# Designing a helical minibinder against bacterial peptidyl-tRNA hydrolase

The target is a bacterial peptidyl-tRNA hydrolase, the enzyme that releases tRNA from stalled peptidyl-tRNA. The binder is a 73-residue helical miniprotein.

Target sequence: MDVETHDSTPGVKQVIIVNNALKLPKGKLAAQVAHAAVAAFLEADEPVQRDWLADGMPKIVLKADDEEKLLALEALAQAQAIPAYLVADAGKTVLAEGTITCLGLGPAVEDALDALTGDLKLL

Starting binder sequence: DDDEDRLEAVVLIMLDILAAFIDNEDEYEAAASFILNAAERFERNKGGDLRDFMDEFFDSFDEFLDEIDWDDQ

The two are predicted to dock like this:
Amino acid sequence: MDVETHDSTPGVKQVIIVNNALKLPKGKLAAQVAHAAVAAFLEADEPVQRDWLADGMPKIVLKADDEEKLLALEALAQAQAIPAYLVADAGKTVLAEGTITCLGLGPAVEDALDALTGDLKLL
Amino acid sequence: DDDEDRLEAVVLIMLDILAAFIDNEDEYEAAASFILNAAERFERNKGGDLRDFMDEFFDSFDEFLDEIDWDDQ
């Protein structure tokens, strides 16, 4: 059945940005991305959470060159009230303790996330 | 209970991400089973705080995944 729709309805997505300088192995990377996604999701307003889940949890994983980029993006997202969560590794050594591994952004309106992250490449 | 609904969403989010990163069925099943077992324990502890669960879970999950001998293809 063809249902007339209003394509102006905003879509929501999540963007996870990995600190690519760390070259994390697959399992560690998956855990860090999962952490960022879940924690950022819990920061979102309930209606946004429901819309994102109903849409099938659309997400994009991008990479950044270093943690300074992640910190800058977190600050910009927070200034726009976009859910943001930085994941810091507990550290296997004292020198690595608190290392920023990735940043979760959203769920939030796609255009707002594109404006923040449009210059980053896919992982 | 709001925390139970959120736990279900959290589990779904994690499983979806694992499926995107882990192609090997045995590795995926090991990680997914760890998640599902932890969620079941949380549900049995009625009245637990979801935030406390997440803090403890991700520490344990990191340690568990570090012990898996990942297929390096």
């Amino acid at each position: 059945m063809d249902v007339e729709t209003h394509d102006s309805t905003p879509g929501v997505k999540q963007v996870i940005i990995v600190n690519n300088a760390l070259k994390l192995p697959k399992g560690k990377l998956a855990a860090q991305v999962a952490h960022a996604a879940v924690a950022a999701f819990l920061e979102a307003d309930e209606p946004v959470q429901r819309d994102w889940l109903a849409d099938g949890m659309p997400k994009i994983v991008l990479k950044a060159d270093d943690e300074e980029k992640l910190l800058a993006l977190e600050a910009l997202a927070q200034a726009q009230a976009i859910p943001a969560y930085l994941v810091a590794d507990a550290g296997k050594t004292v020198l690595a303790e608190g290392t920023i591994t990735c940043l979760g952004l959203g769920p939030a309106v796609e255009d707002a996330l594109d404006a923040l992250t449009g210059d980053l490449k896919l992982l | 209970d709001d925390d139970e609904d959120r736990l279900e969403a959290v589990v779904l989010i994690m499983l979806d991400i694992l499926a995107a990163f882990i192609d090997n069925e045995d590795e995926y099943e090991a990680a997914a089973s760890f998640i599902l077992n932890a969620a079941e324990r949380f549900e049995r502890n009625k009245g637990g705080d979801l935030r406390d669960f997440m803090d403890e879970f991700f520490d344990s999950f990191d340690e568990f995944l570090d012990e898996i001998d990942w297929d390096d293809q």

Structures and outcomes here are all computed: each effect is a structure prediction model's judgment of the interface, and no experiment has confirmed any of it.

The site centers on a target helix running from Lys26 to Leu42. Its exposed face is mostly small or greasy: Ala30, Ala31, Val33, Ala34, Ala37, Val38, Phe41 and Leu42. Trp52, Leu53 and Met57 border one end, the strand residues Lys59 and Val61 line one side, and Lys26, Lys28, Lys92 and Thr93 add a polar rim. The binder covers this surface with helix 1 (including Val10, Ile13, Ile17 and Phe21) and helix 3 (including Phe58, Phe61, Asp62 and Leu65).

## The greasy face of the target helix

The first design carries Val10His/Phe58Ile/Asp71Trp, and it is predicted to be strongly harmful. On helix 1, His10 still meets target Val38 and Leu42, as Val10 did. On helix 3, Ile58 keeps target His35 but loses Ala34 and Val38, while Trp71 finds no lasting partner and the neighboring Trp70 lets go of Lys26 and Gly27. A polar ring at position 10 probably suits this greasy spot less well than valine, though the three mutations are not separated.

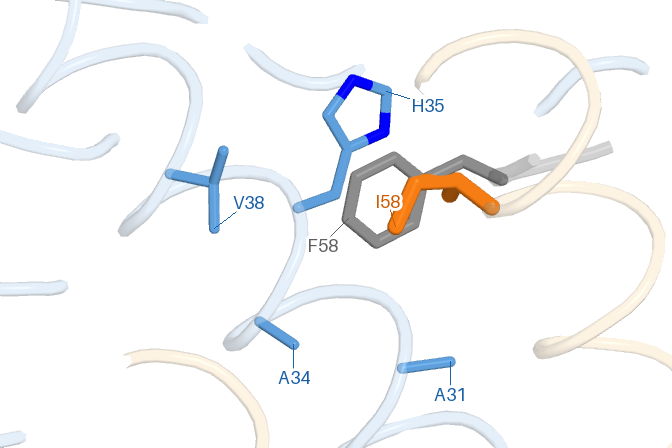
Phe58Ile near target Ala31, Ala34, His35 and Val38, with the old side chain in gray, the new one in orange and the target in blue. Throughout, dashed lines are the polar contacts of just the one model drawn; the text counts only contacts that most of the models share.

The next design, Phe21Tyr/Asp62Asn/Asp71Asn, is predicted to be harmless, with no real change. Tyr21, late in helix 1, stays against target Leu29 and Ala30 but gives up Val33 and Val61. Asp62 formed a salt bridge with target Lys28 and a hydrogen bond to Gln32, with target Asp89 uncomfortably close; Asn62 hydrogen-bonds to both Lys28 and Gln32. Losing the repulsion from Asp89 may compensate for losing the salt bridge. Asn71 adds a hydrogen bond from its backbone to target Lys26.

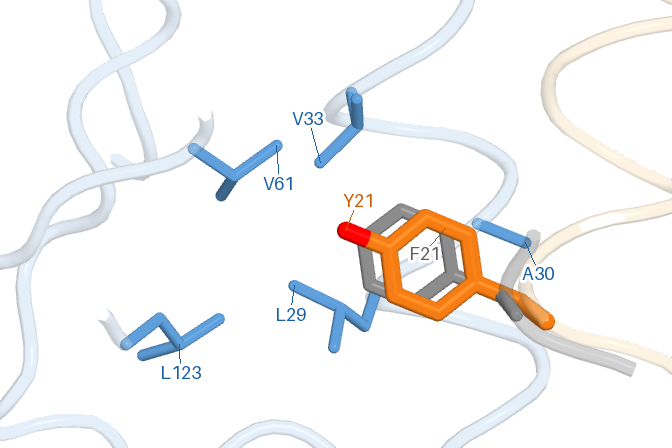
Phe21Tyr beside target Leu29, Ala30, Val33, Val61 and Leu123.

With Met14Ile/Phe21Gln/Phe58Asn/Leu65Gln, binding is predicted to diminish. Ile14 sits well against target Ala34 and Val38, which Met14 only grazed. Gln21 retains just Ala30 of Phe21's four partners, and Asn58 retains just His35. Gln65 trades contact with Ala31 for Lys28, including a hydrogen bond to that residue's backbone. The likely cost is polar side chains in places where the target offers mainly hydrophobic surface, but no single mutation can be blamed.

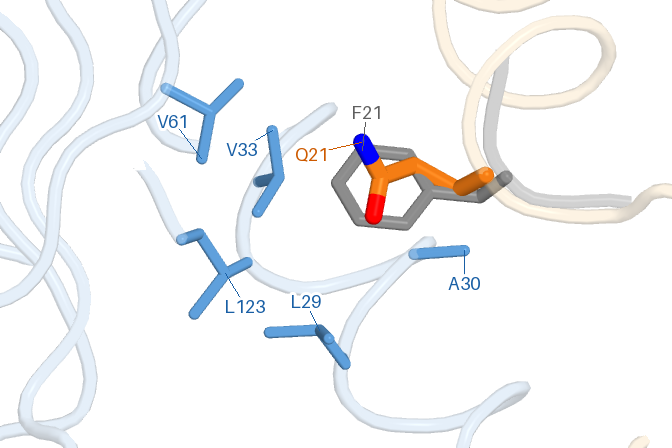
Phe21Gln beside target Leu29, Ala30, Val33, Val61 and Leu123.

Ile13Trp/Asp66Glu/Trp70Gln is computed to be highly unfavorable. Ile13, mid-helix 1, nestles among target Ala37, Val38, Phe41, Trp52 and Met57. Trp13 loses Val38 and Phe41 and reaches instead toward Gln14, Ile16 and Lys59, with a hydrogen bond to Gln14. Glu66 only brushes target Thr93, and Gln70 abandons Lys26 and Gly27. Tryptophan may simply be too large for the space isoleucine fills.

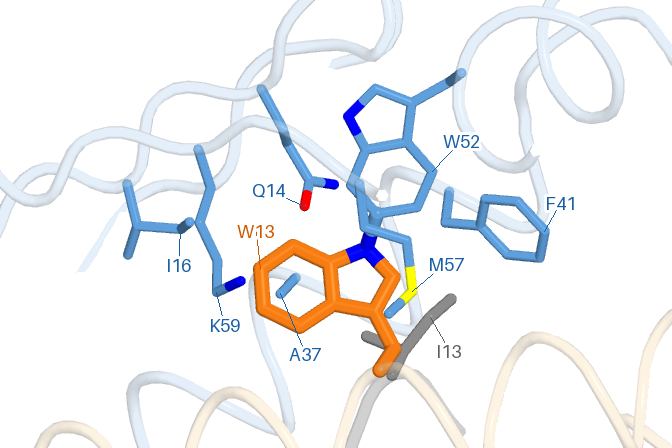
Ile13Trp among target Gln14, Ile16, Ala37, Phe41, Trp52, Met57 and Lys59.

## The strand and the polar rim

Ala20Met/Met54Leu/Asp66Thr is predicted to boost binding, and all three mutations carry forward as the best design so far. Ala20, on helix 1, had no lasting target contact; Met20 lies across target Lys59 and Val61. On helix 3, Thr66 gains contact with Thr93, where Asp66 had none, and the binder's Glu63 now meets Thr93 too. Leu54 touches Val38 more lightly than Met54 did. The new hydrophobic cover from Met20 is a plausible source of the gain, although its share is not isolated.

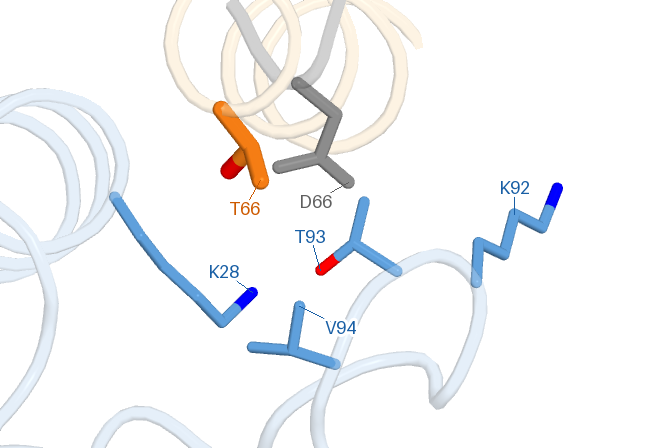
Asp66Thr near target Lys28, Lys92, Thr93 and Val94.

Built on that design, Leu54Glu/Phe58Tyr/Glu63Gln is predicted to be severely harmful. Glu54 remains in light contact with target Val38 and Leu42, Tyr58 keeps His35 and Val38 but not Ala34, and Gln63 keeps Thr93 but not Lys92. Nearby, the binder's Arg51 loses its contact with Leu42 and its hydrogen bond to that residue's backbone. A charge at position 54 probably sits badly beside greasy Val38 and Leu42.

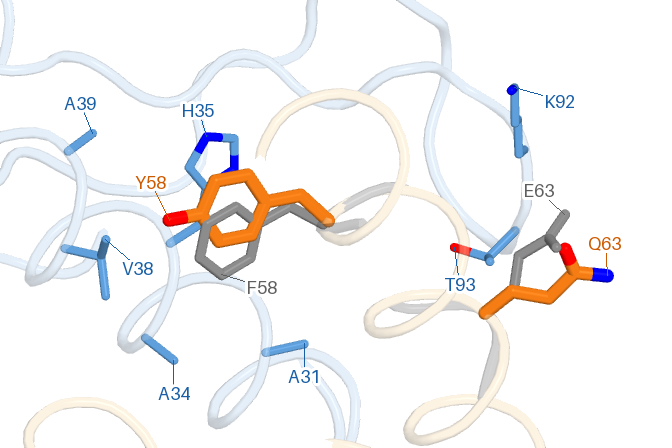
Phe58Tyr and Glu63Gln near target Ala31, Ala34, His35, Val38, Ala39, Lys92 and Thr93.

Met20Ile/Arg51Pro/Phe58Leu leaves the prediction essentially unchanged. Ile20 keeps target Lys59 but not Val61, Pro51 gives up everything Arg51 had at Leu42, and Leu58 holds only His35. Asp62 does pick up Ala31, but the contacts do not explain why so many losses cost so little.

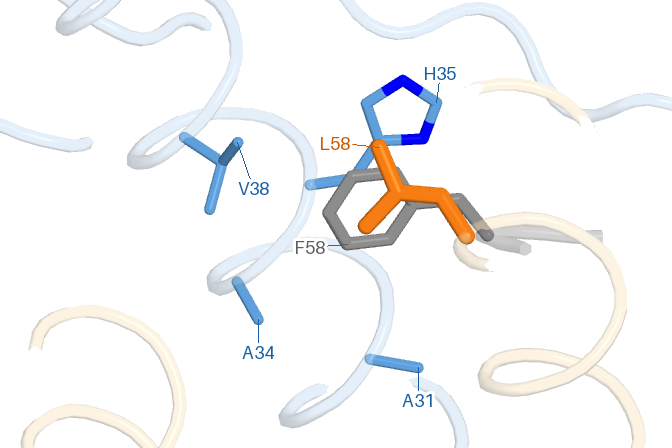
Phe58Leu near target Ala31, Ala34, His35 and Val38.

Ile17Tyr/Phe58Tyr/Asp71Pro is also computed to be neutral. Ile17, on helix 1, touches target Val33, Ala34, Ala37 and Lys59. Tyr17 drops Ala34 but adds Ile16, Val61 and a hydrogen bond to Gln14, which may offset the loss. Tyr58 again keeps His35 and Val38 without Ala34, and Pro71 loses Asp71's faint contact with Lys26.

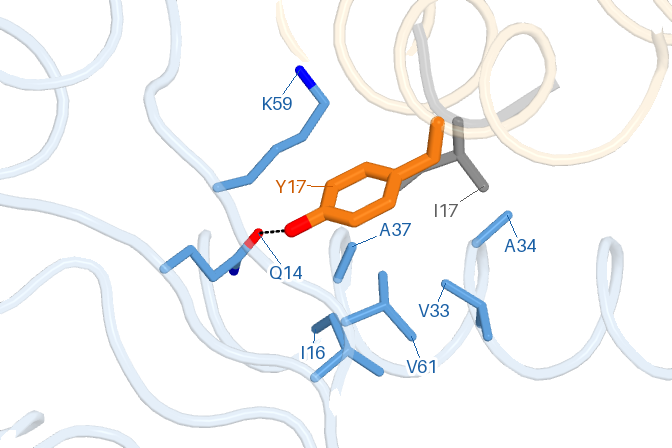
Ile17Tyr among target Gln14, Ile16, Val33, Ala34, Ala37, Lys59 and Val61.

The design with Ile13Lys/Ile17Leu/Trp70Tyr/Asp71Ile is predicted to be harmful. Lys13 retains target Trp52 and gains Met57, including a hydrogen bond to its backbone, but loses Ala37, Val38 and Phe41 and comes close to target Lys59. Leu17 forfeits only Ala37; Tyr70 and Ile71 make no lasting contact. The positive charge of Lys13, near another lysine and in a greasy setting, is a reasonable suspect.

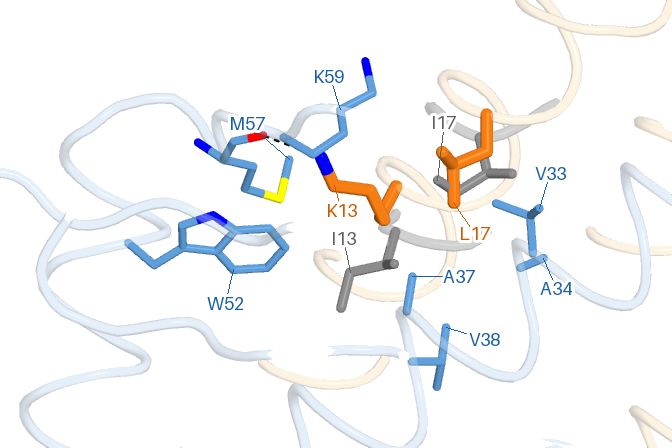
Ile13Lys and Ile17Leu near target Val33, Ala34, Ala37, Val38, Trp52, Met57 and Lys59.

Met20Gly/Phe58Gln/Asp59Lys is likewise predicted to diminish binding. Gly20 uncovers target Lys59 and Val61. Gln58 holds on to His35, now with a hydrogen bond, but leaves Ala34 and Val38. The binder's Asp59 had lightly touched target Ala90 and Lys92, and its lysine replacement settles on neither. Glycine has no side chain with which to replace Met20's cover, which may account for part of the drop.

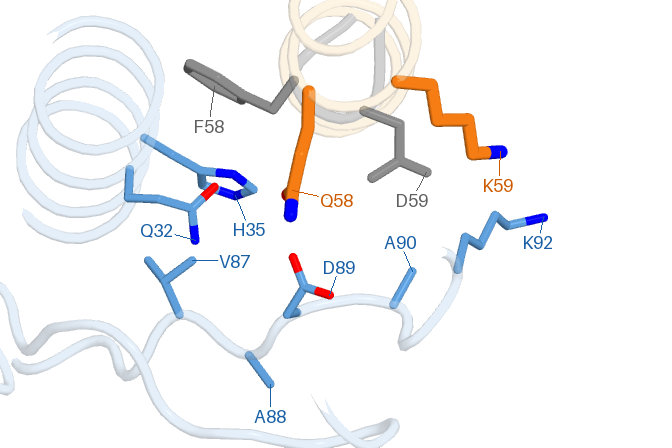
Phe58Gln and Asp59Lys near target Gln32, His35, Val87, Ala88, Asp89, Ala90 and Lys92.

## The two ends of the target helix

Val10Trp/Ile13Val/Thr66Asn is computed to be unfavorable. Trp10 merely grazes target Val38, where Val10 made firm contact. Val13 preserves Ala37, Val38, Phe41 and Trp52, and Asn66 preserves Thr93. The bulky indole at position 10 may fit poorly, since the other two replacements hold their partners.

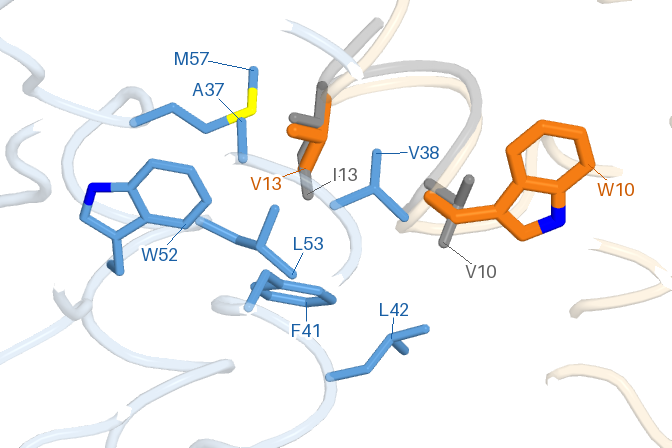
Val10Trp and Ile13Val near target Ala37, Val38, Phe41, Leu42, Trp52, Leu53 and Met57.

For Asp59Gly/Phe61Gln/Leu65Trp, the model predicts a large loss. Gly59 forms a hydrogen bond from its backbone to target Lys92. Gln61, on helix 3, loses Phe61's contact with Ala31. Trp65 keeps Ala31 but drops Gly27 and Ala30, while its backbone bonds to that of Lys28. Polar Gln61 is probably a poor match for Ala31, though the share of each mutation is unknown.

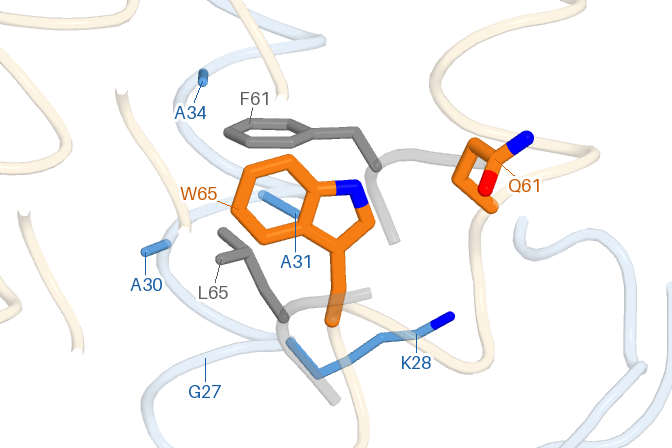
Phe61Gln and Leu65Trp near target Gly27, Lys28, Ala30, Ala31 and Ala34.

Ala9Ile/Phe21Leu/Phe61Tyr is predicted to make no real difference. Ile9, near the start of helix 1, meets target Phe41 and Leu53 just as Ala9 did, and Tyr61 stays on Ala31. Leu21 keeps Ala30 and Val33 but loses Leu29 and Leu123. All three replacements still present substantial nonpolar surface, which may be why the design holds steady.

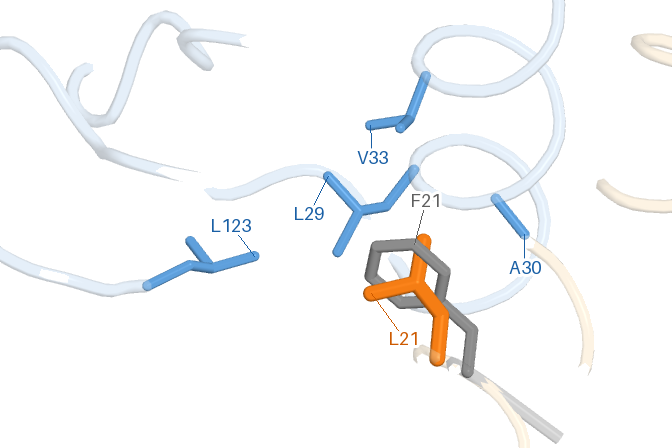
Phe21Leu near target Leu29, Ala30, Val33 and Leu123.

Ala9Pro/Met14Leu/Asp71Ile is another harmless combination by prediction. Pro9 keeps target Phe41 and Leu53, and Leu14 keeps Val38. Ile71 makes no lasting contact, and neighboring Trp70 comes away from Lys26 and Gly27. The preserved hydrophobic contacts on helix 1 may explain the steadiness.

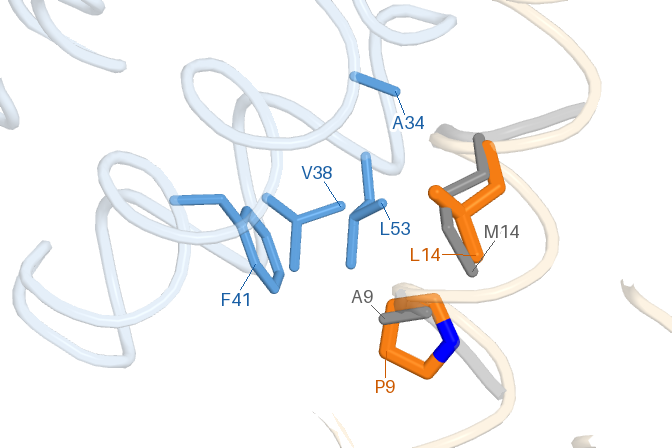
Ala9Pro and Met14Leu near target Ala34, Val38, Phe41 and Leu53.

Leu54Lys/Phe61Leu/Glu63Asp is predicted to diminish binding greatly. Lys54 rests against target Ala39 and Leu42, and Leu61 keeps Ala31. Asp63 loses Thr93 and only skims Lys92, while Arg51 drops its contact with Leu42. A charge at position 54 again looks ill-suited to its greasy neighbors, but the shortened acid at 63 could also contribute.

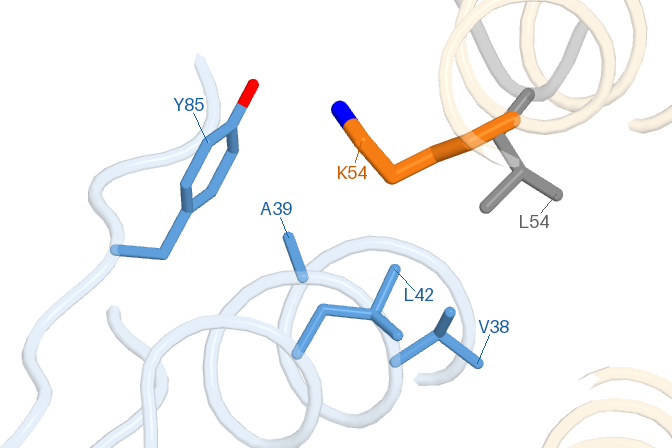
Leu54Lys near target Val38, Ala39, Leu42 and Tyr85.

Met14Ile/Leu65Met/Trp70Leu/Asp71Ser is computed to be favorable, and its four mutations join the three already carried. Ile14 holds target Val38 and adds Ala34. Met65 keeps Gly27 and Ala31 but not Ala30. Leu70 and Ser71 have no lasting contact, so Trp70's hold on Lys26 and Gly27 is gone. Elsewhere Phe21 regains Val61, Ile22 reaches Lys26 and Asp69 reaches Pro25. Better cover of Ala34 by Ile14 may help, but the contacts do not settle which mutation matters.

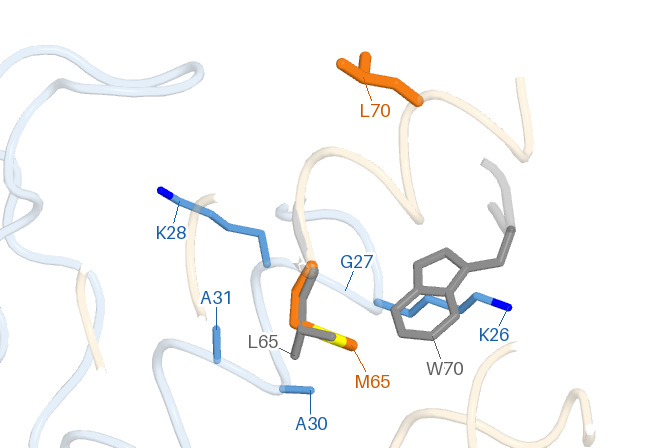
Leu65Met and Trp70Leu near target Lys26, Gly27, Lys28, Ala30 and Ala31.

This last design is the overall best. It is predicted to be far better than the starting binder, and the model is confident in its interface. It combines Met14Ile, Ala20Met, Met54Leu, Leu65Met, Asp66Thr, Trp70Leu and Asp71Ser.

Final binder sequence: DDDEDRLEAVVLIILDILAMFIDNEDEYEAAASFILNAAERFERNKGGDLRDFLDEFFDSFDEFMTEIDLSDQ

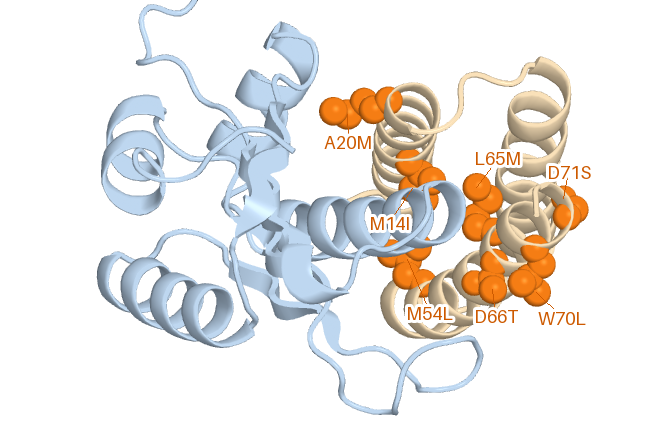
The whole final complex, with the target in pale blue, the binder in pale orange and the side chains that differ from the start as orange spheres.

## What this target wants from a binder

The predictions favor a hydrophobic helix 1 laid along the target's Ala30–Leu42 face. Val10 and Ile13 look best left as compact, nonpolar residues: histidine or tryptophan at 10, and tryptophan or lysine at 13, appear only in losing designs. Valine at 13 keeps the contacts, but its own effect is unresolved. Position 14 accepts methionine, leucine or isoleucine, and position 9 tolerates alanine, isoleucine or proline. Position 17 accepts isoleucine or tyrosine. At 20, methionine or isoleucine covers target Lys59, while glycine leaves it bare. Position 21 takes phenylalanine, tyrosine or leucine; glutamine there comes with a loss.

On helix 3, position 58 tolerates phenylalanine, tyrosine or leucine, while asparagine and glutamine appear only in weaker predictions. Phenylalanine or tyrosine suits position 61 against target Ala31. Leucine or methionine serves at 65. Position 62 should keep a partner for target Lys28 and Gln32, either aspartate or asparagine, and threonine at 66 complements Thr93.

The clearest thing to avoid is charge at position 54: glutamate and lysine both accompany large predicted losses, though never alone. Large aromatic side chains at 10 and 13 are also poor bets. Contact at 70 seems dispensable, since the best design lacks it. Because the mutations were always tested in groups, these preferences are best treated as hypotheses to test one position at a time.